The target is a PKD domain-containing protein from a bacterium of candidate division WOR-3, and the sequence used here may represent just one domain of it. The binder is a nanobody.

Target sequence: MKWLFILLLVSFACETKRNSPPVPEIVEIPDSAHPKQVITIKARAIDPDGDYVSIRFDFGDGNISDYSEWVRSGSLVLFEKAYVAPGEYYVSVQARDFEGNHSLWSSGKIIRIE

Starting nanobody sequence: EVQLVESGGGLVQPGGSLRLSCAASGRTSSLRLMAWFRQAPGQEREFVAGISSRGSITLYADSVRGRFTNSRDNSKNTLYLQMNSLRAEDTAVYYCAAQRSRFINLEDLEGSVDYWGQGTLVTVSS

Structure prediction before any mutation:
């Protein structure tokens, strides 16, 4: 009991120390588009500790997507988006792993709707 | 839910053409990517062509690019596959497929499919 408890504590400490959140990125987004024009956003996330990730987008227009289904780390994922109003929108992507860790949002990529 | 029904399969000579149709019924407004897959005897099912609900994303297997054209008529909820310059290697059962997810995972298109049709046989033979 005591020895097993000590092993579990060490195991938990090692696991939390080694469990880094995934690293998301927007791979490609157009520089500009027209209102209501459908664009394609390409993104991925790499989990240094695991095989699977799930991603979501903040479109900068007040909408955030649901999380994607689980995909292999590094998978290229495409998403269709259309903006209703003209403006400059900062688009970012966030990722999670099976452990429930969340990344920070990626650096924003700007798209101009004109 | 959603039903997909393929039609247009048949026997055709090498170099010929054939057009497949896939009629979708039910909750069709939930469908995003629609695609064709095919399976030849003794082979794994393989992706052929896909087209997003808004048409901005079109995907083709290398083996069919330039010969096959995938198109979609959302007013009729129908997916089409125009197959030109057919070869014996194109002999297979062709399946219509659809997914609800707005995310298109290029590394596993088959695993994202929510609905399958029954298949239509295409035979390319002299």
């Amino acid at each position: 009991m005591k020895w097993l408890f000590i092993l579990l504590l060490v195991s938990f400490a090692c696991e939390t120390k080694r469990n880094s959140p995934p690293v998301p990125e927007i791979v490609e987004i157009p520089d500009s588009a027209h209102p209501k024009q459908v664009i394609t956003i390409k993104a991925r996330a790499i989990d240094p500790d695991g095989d699977y990730v799930s991603i979501r987008f903040d479109f900068g227009d007040g909408n955030i997507s649901d999380y994607s289904e689980w995909v292999r780390s590094g998978s290229l994922v495409l998403f269709e988006k259309a903006y209703v109003a003209p403006g400059e929108y900062y688009v970012s992507v966030q990722a999670r792993d099976f452990e429930g860790n969340h990344s920070l949002w990626s650096s924003g990529k700007i798209i101009r709707i004109e | 839910e959603v039903q997909l029904v393929e039609s247009g399969g048949g026997l055709v000579q090498p170099g010929g053409s054939l057009r497949l149709s896939c009629a979708a019924s039910g909750r069709t407004s939930s469908l995003r990517l629609m695609a064709w897959f095919r399976q030849a005897p003794g082979q794994e099912r393989e992706f052929v062509a896909g087209i997003s609900s808004r048409g901005s994303i079109t995907l083709y297997a290398d083996s069919v690019r330039g010969r096959f054209t995938n198109s979609r008529d959302n007013s009729k909820n129908t997916l089409y596959l125009q197959m030109n310059s057919l070869r014996a290697e194109d002999t297979a059962v062709y399946y219509c497929a659809a997914q609800r997810s707005r995310f298109i995972n290029l590394e596993d298109l088959e695993g994202s499919v929510d609905y399958w049709g029954q298949g239509t046989l295409v035979t390319v033979s002299s």

The site centres on the target strand running from V77 to E80, together with neighbouring strand residues such as T40 and F57 and loop residues including V38, D66 to E69, V71, S75 and L76. Residues are numbered sequentially along each chain, not by an antibody scheme. All structures and binding effects described here are computed, not measured.

In the starting model, the nanobody's CDR2 gathers around target E80, while its CDR3 lies along the strand, with I104 and L106 making backbone hydrogen bonds to target L78 and L76. This design is the first lead, and each mutant is built from and compared with the current lead. Mutations always refer to the nanobody.

The mutant R54W/S101Y/L106W comes out far behind in the prediction. In the lead, R54 rests against target V38 and E80, S101 hydrogen-bonds to target E69, and L106 lies on target L76 and L78. The mutant has no reliable docked arrangement, so its contacts cannot be read. The large aromatic rings may crowd the interface, but no single mutation can be blamed.

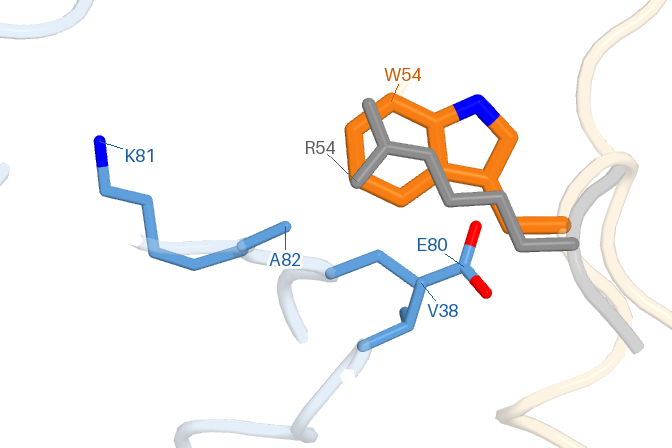
R54W is shown near target V38, E80, K81 and A82, with the old side chain in gray, the new one in orange and target residues in blue. Each close-up shows one of several predicted models, with close polar atoms joined by dashes; a bond that most other predictions lack is treated as absent in the text.

S56T/F103Y/I104L also underperforms badly in silico. The nanobody's S56 normally hydrogen-bonds to target E80, I104 pairs with the strand, and F103 nestles among target F57, D66, Y67, S68, V77 and F79. Although each replacement looks conservative, the model cannot place this mutant with confidence. Tyrosine's hydroxyl may fit poorly where F103 sits, though the other mutations could equally contribute.

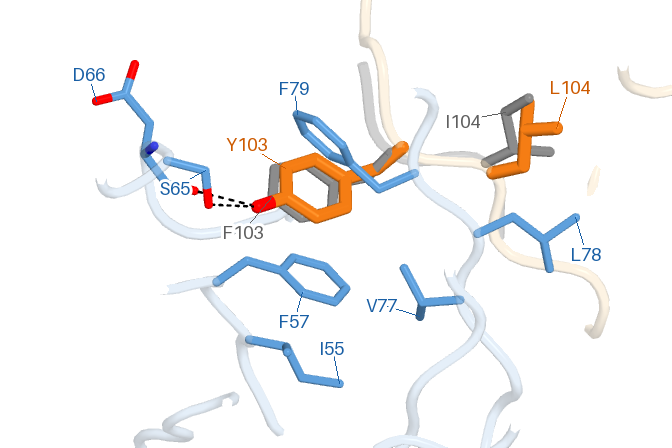
F103Y and I104L are shown with target F57, D66, V77, L78 and F79.

The single mutation R102I is predicted to diminish binding sharply. Arginine here lies against target F79 and donates a hydrogen bond to the backbone of target E80. Isoleucine is shorter, branched and unable to donate that bond, and no dependable complex emerges. Hydrophobic character alone is apparently not enough at this position.

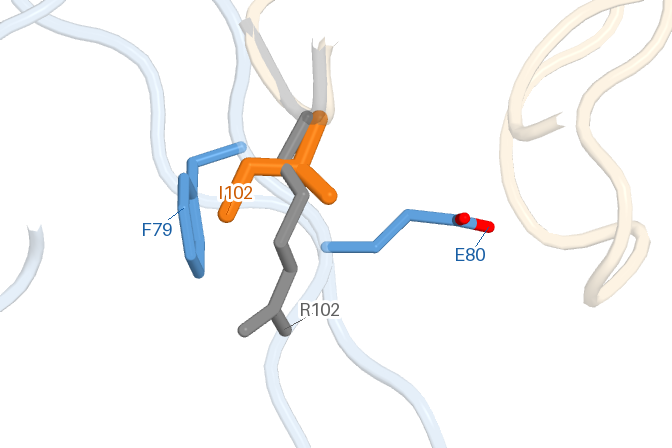
R102I is shown beside target F79 and E80.

With S56Y/R102K/L106R, the modelled interaction gets much weaker. A large ring replaces the serine bonded to target E80, lysine keeps the charge at 102 without arginine's flat guanidinium group, and a charged side chain replaces the leucine on target L76 and L78. Any of these could be costly, and the uncertain placement of the mutant leaves them unresolved.

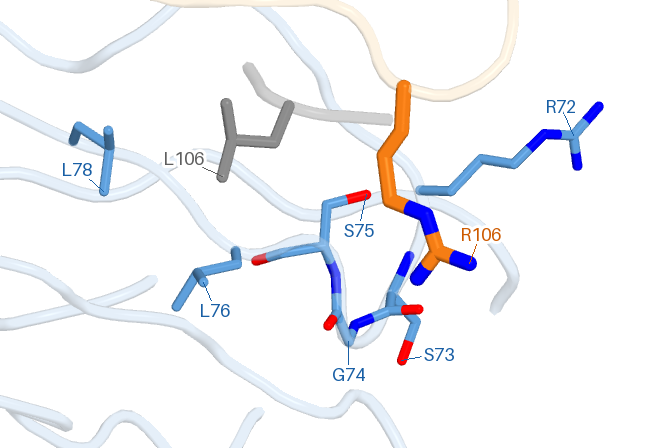
L106R is shown near target S75, L76 and L78, with the mutant laid onto the lead's pose.

F103H is expected to be a far weaker binder. Histidine retains a flat ring, but it is smaller and more polar than the phenylalanine that contacts target F57, V77 and F79, and the model no longer settles on a binding mode. Since nothing else changes, this is direct evidence that position 103 matters, probably because this patch needs a nonpolar ring.

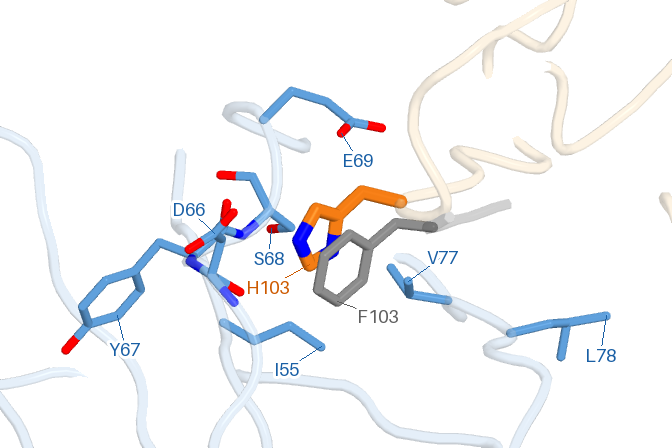
F103H is shown among target D66, Y67, S68 and V77, with the mutant overlaid on the lead's pose.

S52R falls well behind the current lead in the prediction. The nanobody's S52 touches target E80 and hydrogen-bonds to it. Arginine offers a complementary charge, yet no credible complex results. One possible reason is that a long side chain has little room where CDR2 closes around the glutamate.

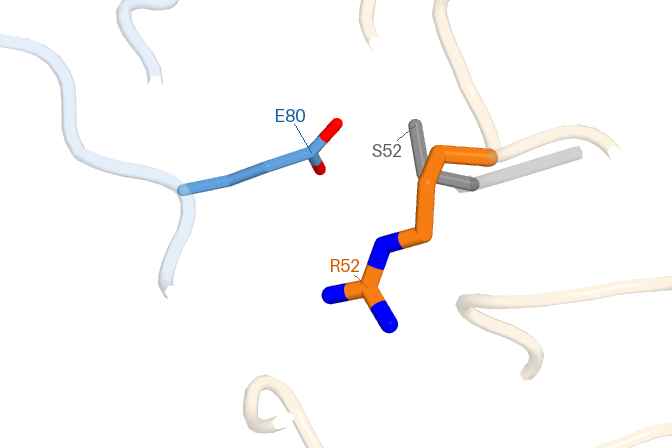
S52R is shown next to target E80.

For S52D/R54H/I104W, the model predicts a large loss of binding. Aspartate brings a negative charge to the position that bonded to target E80, while histidine removes most of the positive charge nearby. Tryptophan adds bulk where the nanobody's backbone pairs with target L78. Charge repulsion and crowding are both plausible, but there is no trustworthy structure to distinguish them.

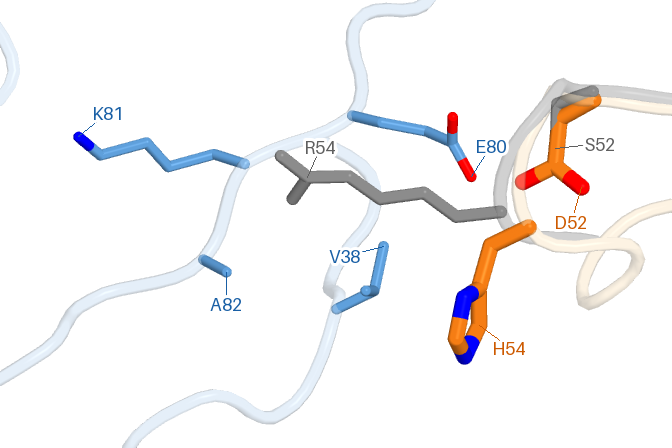
R54H and S52D are shown near target V38 and E80, with the mutant superimposed on the lead's pose.

S56G/I57L/F103I underperforms by a wide margin in silico. Glycine removes the hydroxyl at 56, leucine reshapes the side chain lying on target T40, L78 and E80, and isoleucine takes away the ring at 103. The mutant's position on the target is uncertain. The outcome agrees with the sensitivity seen in F103H, without isolating it.

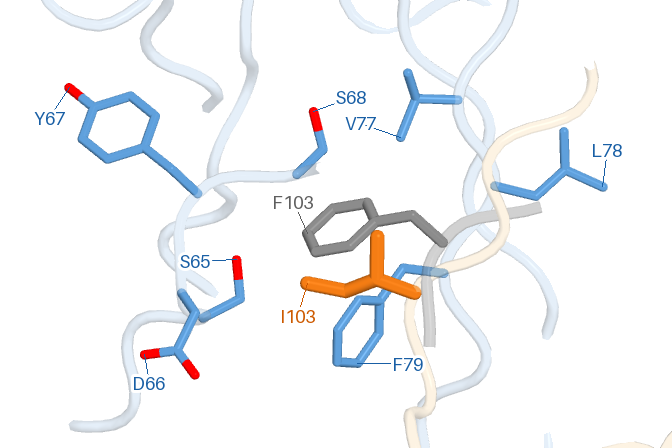
F103I is shown with target D66, Y67, S68, V77 and F79.

E107D comes out ahead in the prediction. The original glutamate only leans on target S75, whereas aspartate keeps that contact and adds a hydrogen bond to the backbone of target L76. The charge is unchanged, so the likely advantage is geometric: a side chain shorter by one methylene group holds its carboxylate at a better distance from the target's main chain. This mutant becomes the current lead, and D107 is carried forward.

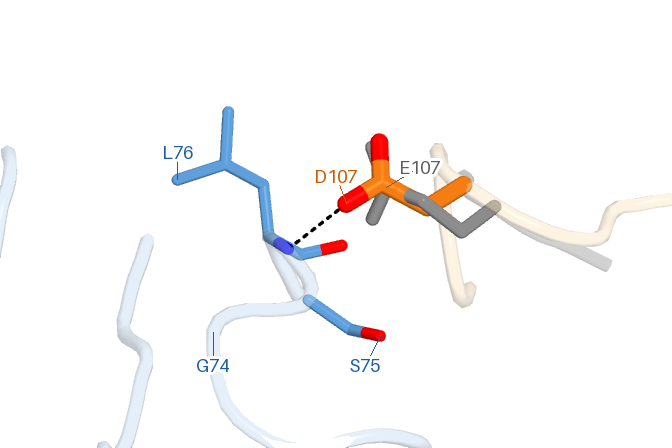
E107D is shown beside target G74, S75 and L76.

R102Y is predicted to diminish binding greatly. Tyrosine lies against target F79, just as arginine does in the current lead, so the contacts do not explain the loss. Taken with R102I, the result suggests that arginine's charge or shape supplies something that packing alone does not.

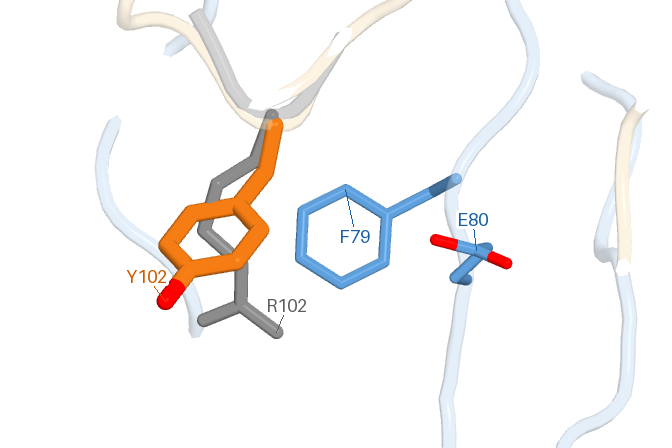
R102Y is shown with target F79 and E80.

The modelled interaction is much weaker for R102G/F103W/L106Y. Glycine gives up the side chain that covers target F79, tryptophan enlarges the ring at 103, and tyrosine replaces the leucine on target L76 and L78. No convincing complex is found. Because losing arginine is already costly by itself, this mutant says little about either new ring.

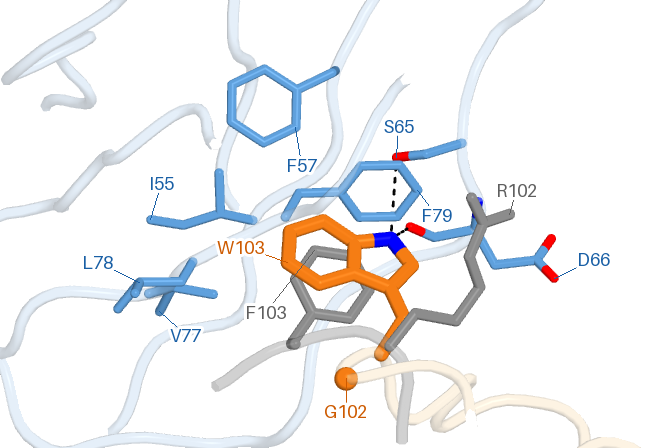
F103W and R102G are shown near target F57, V77, L78 and F79.

G55K/F103K/D107S is expected to be a far weaker binder. The nanobody's G55, which only grazes target E80, acquires a long side chain, and serine replaces the aspartate bonded to target L76. Placing a charged lysine against the hydrophobic residues around position 103 is a likely liability, although the model gives no firm structure to confirm it.

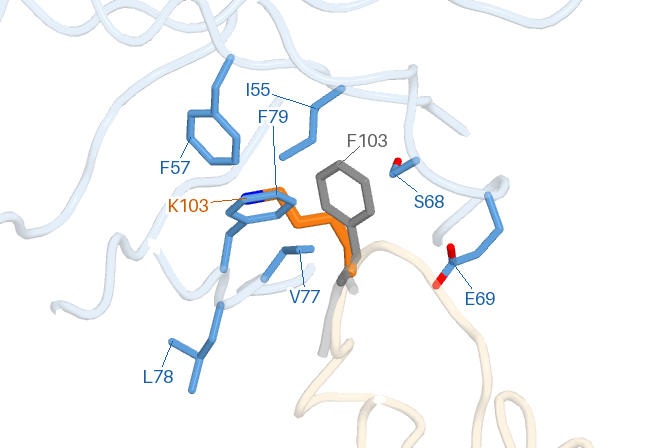
F103K is shown among target F57, S68, V77 and F79, with the mutant laid onto the lead's pose.

N105Y trails far behind in the prediction. Asparagine touches only target V71, while tyrosine spreads over target S68, E69, V71 and V77 and hydrogen-bonds to the E69 backbone. Elsewhere, however, the nanobody's S101 loses its bond to E69, its I57 loses contact with target E80, and its S56 leaves target V38 while gaining a bond to target T40. The ring seems to win local contacts at the expense of the way both loops sit.

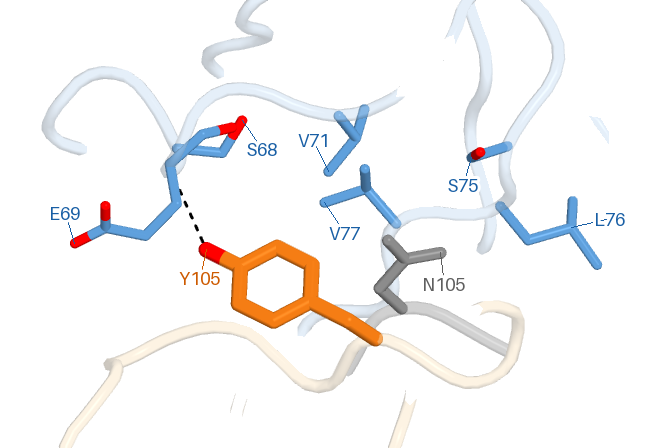
N105Y is shown against target S68, E69, V71 and V77.

S52R/F103P/I104T underperforms heavily in silico. It repeats the arginine beside target E80, replaces the ring at 103 with proline, and puts a polar side chain at 104. Proline also constrains the backbone immediately before the pairing with target L78. No reliable binding mode remains, and the individual effects cannot be separated.

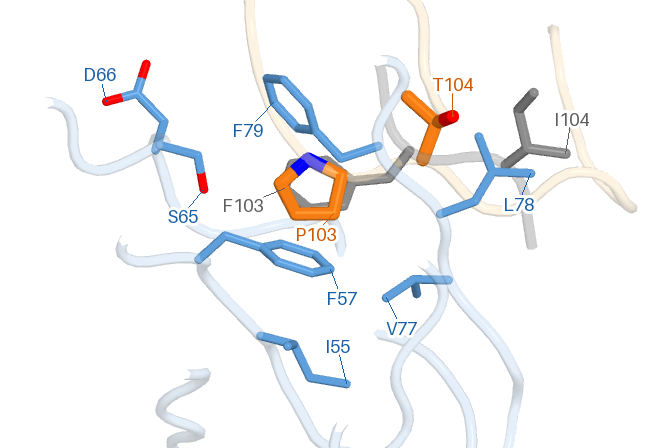
F103P and I104T are shown with target F57, D66, V77, L78 and F79.

With R54H/S101N/N105F, predicted binding drops steeply. H54 keeps the contact with target V38 but loses E80, and N101 only brushes target E69 where serine made a hydrogen bond. F105 covers the same target residues as tyrosine did, and S56 again trades target V38 for T40. D107 gains a bond to target S75, but L106 loses its backbone bond to target L76. The resemblance to N105Y suggests that a ring at 105 disturbs the fit, though the other mutations may share the blame.

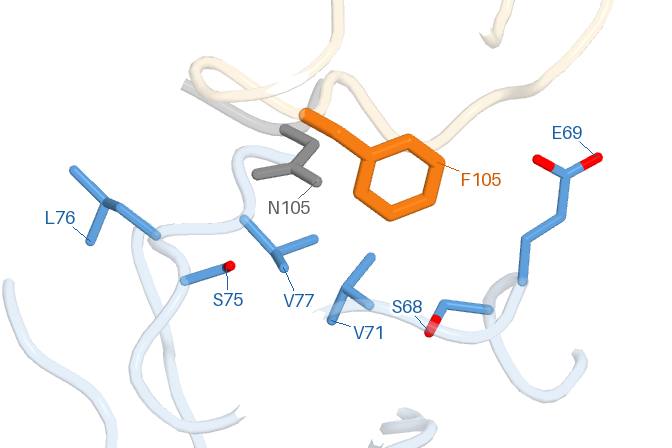
N105F is shown against target S68, E69, V71 and V77.

S52R, now made alone in the lead carrying D107, again comes out far behind in the prediction. This time a complex can be read: arginine lies against target E80 and forms a salt bridge in place of serine's hydrogen bond, while the nanobody's R54 loses contact with target V38. Accommodating the long side chain probably costs more than the charge pair returns.

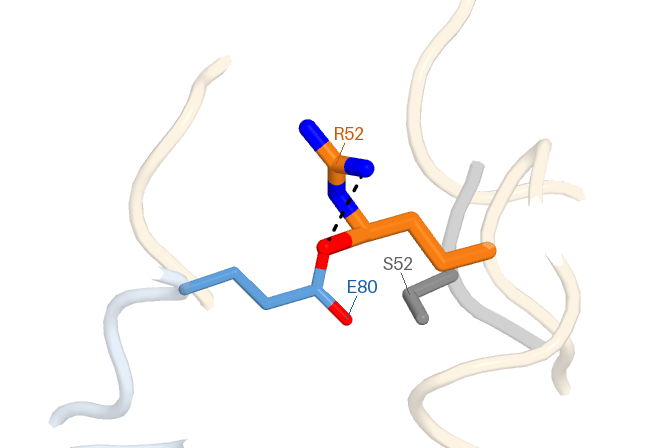
S52R is shown with target E80.

S52G/R54L/I104V outperforms the current lead in silico. G52 gives up serine's hydrogen bond and hardly contacts target E80, but the backbones of nanobody S53, L54 and G55 now all hydrogen-bond to that glutamate. L54 keeps the packing on target V38 and E80, S56 gains a bond to the backbone of target I39, and V104 preserves the pairing with target L78.

A reasonable inference is that removing the side chain at 52 lets CDR2 wrap the carboxylate with its backbone NH groups, while leucine suits the nonpolar V38. No mutation is tested alone, so the credit belongs to the set, and all three are carried forward in the new lead.

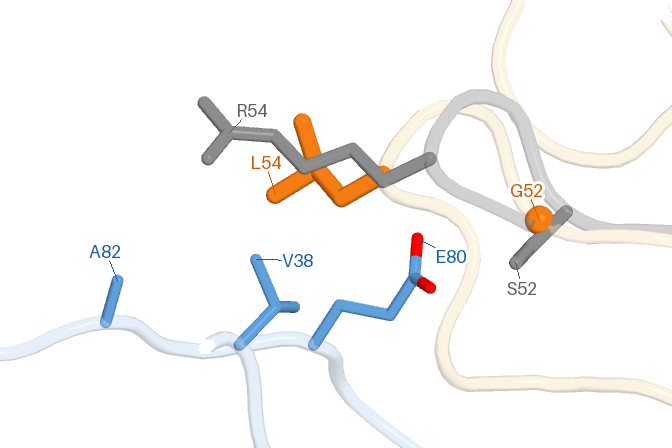
R54L and S52G are shown near target V38, E80 and A82.

S101N is expected to be a weaker binder than this lead. Asparagine keeps the hydrogen bond to target E69 and adds some packing there, but the neighbouring R102 loses the bond it makes in this lead to the backbone of target E80. The larger side chain may nudge CDR3 out of its preferred position, so serine stays.

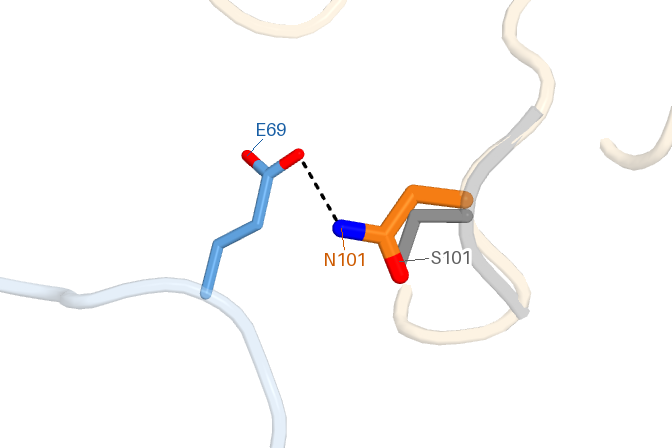
S101N is shown beside target E69.

G55K/R102S/F103L is predicted to diminish binding severely. It alters a glycine whose backbone now bonds to target E80, removes the arginine on target F79, and exchanges the ring at 103 for an aliphatic side chain. The model cannot dock it with confidence, consistent with the earlier single mutations at 102 and 103.

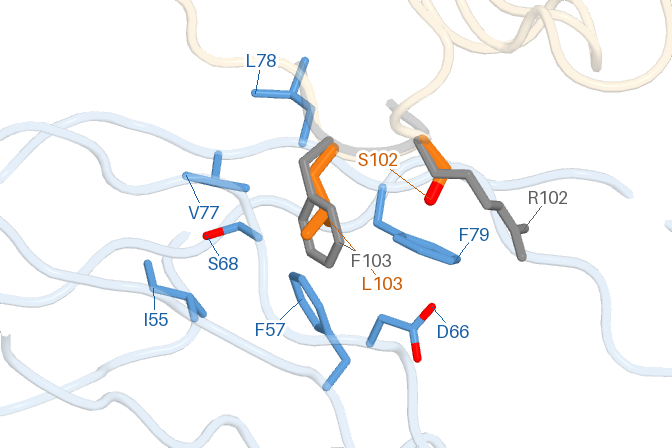
F103L and R102S are shown with target F57, V77, L78 and F79.

The best design overall is therefore S52G/R54L/I104V/E107D. It comes out far ahead of the starting nanobody in the prediction, and its interface is modelled with confidence.

Final nanobody sequence: EVQLVESGGGLVQPGGSLRLSCAASGRTSSLRLMAWFRQAPGQEREFVAGIGSLGSITLYADSVRGRFTNSRDNSKNTLYLQMNSLRAEDTAVYYCAAQRSRFVNLDDLEGSVDYWGQGTLVTVSS

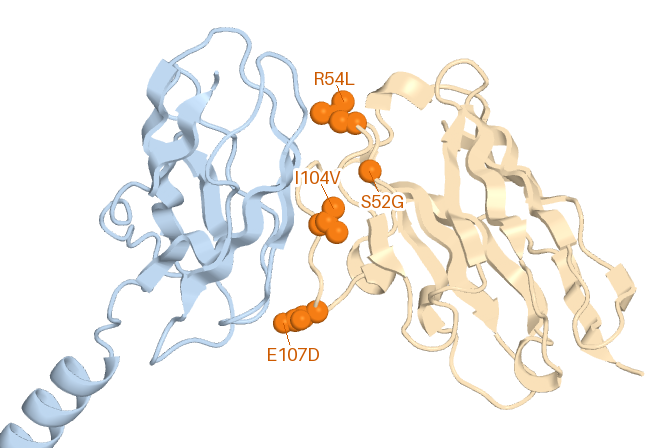
The whole final complex is shown with the target in pale blue, the nanobody in pale orange and the side chains that differ from the start as orange spheres.

Against this target, the predictions favor a CDR2 that cradles target E80 with backbone hydrogen bonds from nanobody residues 53 to 57. The preferred loop has glycine at 52 and 55, leucine at 54 against target V38, serine at 56 for hydrogen bonding, and isoleucine at 57 over target T40 and L78. These residues are supported as a combination more than individually.

In CDR3, the predictions favor phenylalanine at 103 against target F57, V77 and F79, and arginine at 102 across F79 and reaching the E80 backbone. Valine at 104 and leucine at 106 accompany the backbone pairing with the target, though neither side chain is tested alone. Short polar side chains suit the flanks: serine at 101 for target E69, asparagine at 105 beside target V71, and aspartate at 107 for the backbone of target L76.

The changes to avoid, by the same predictions, are arginine at 52, replacement of R102 or F103, and an aromatic ring at 105. Even a new salt bridge or a broader contact patch can accompany weaker predicted binding when contacts elsewhere in the loops are lost.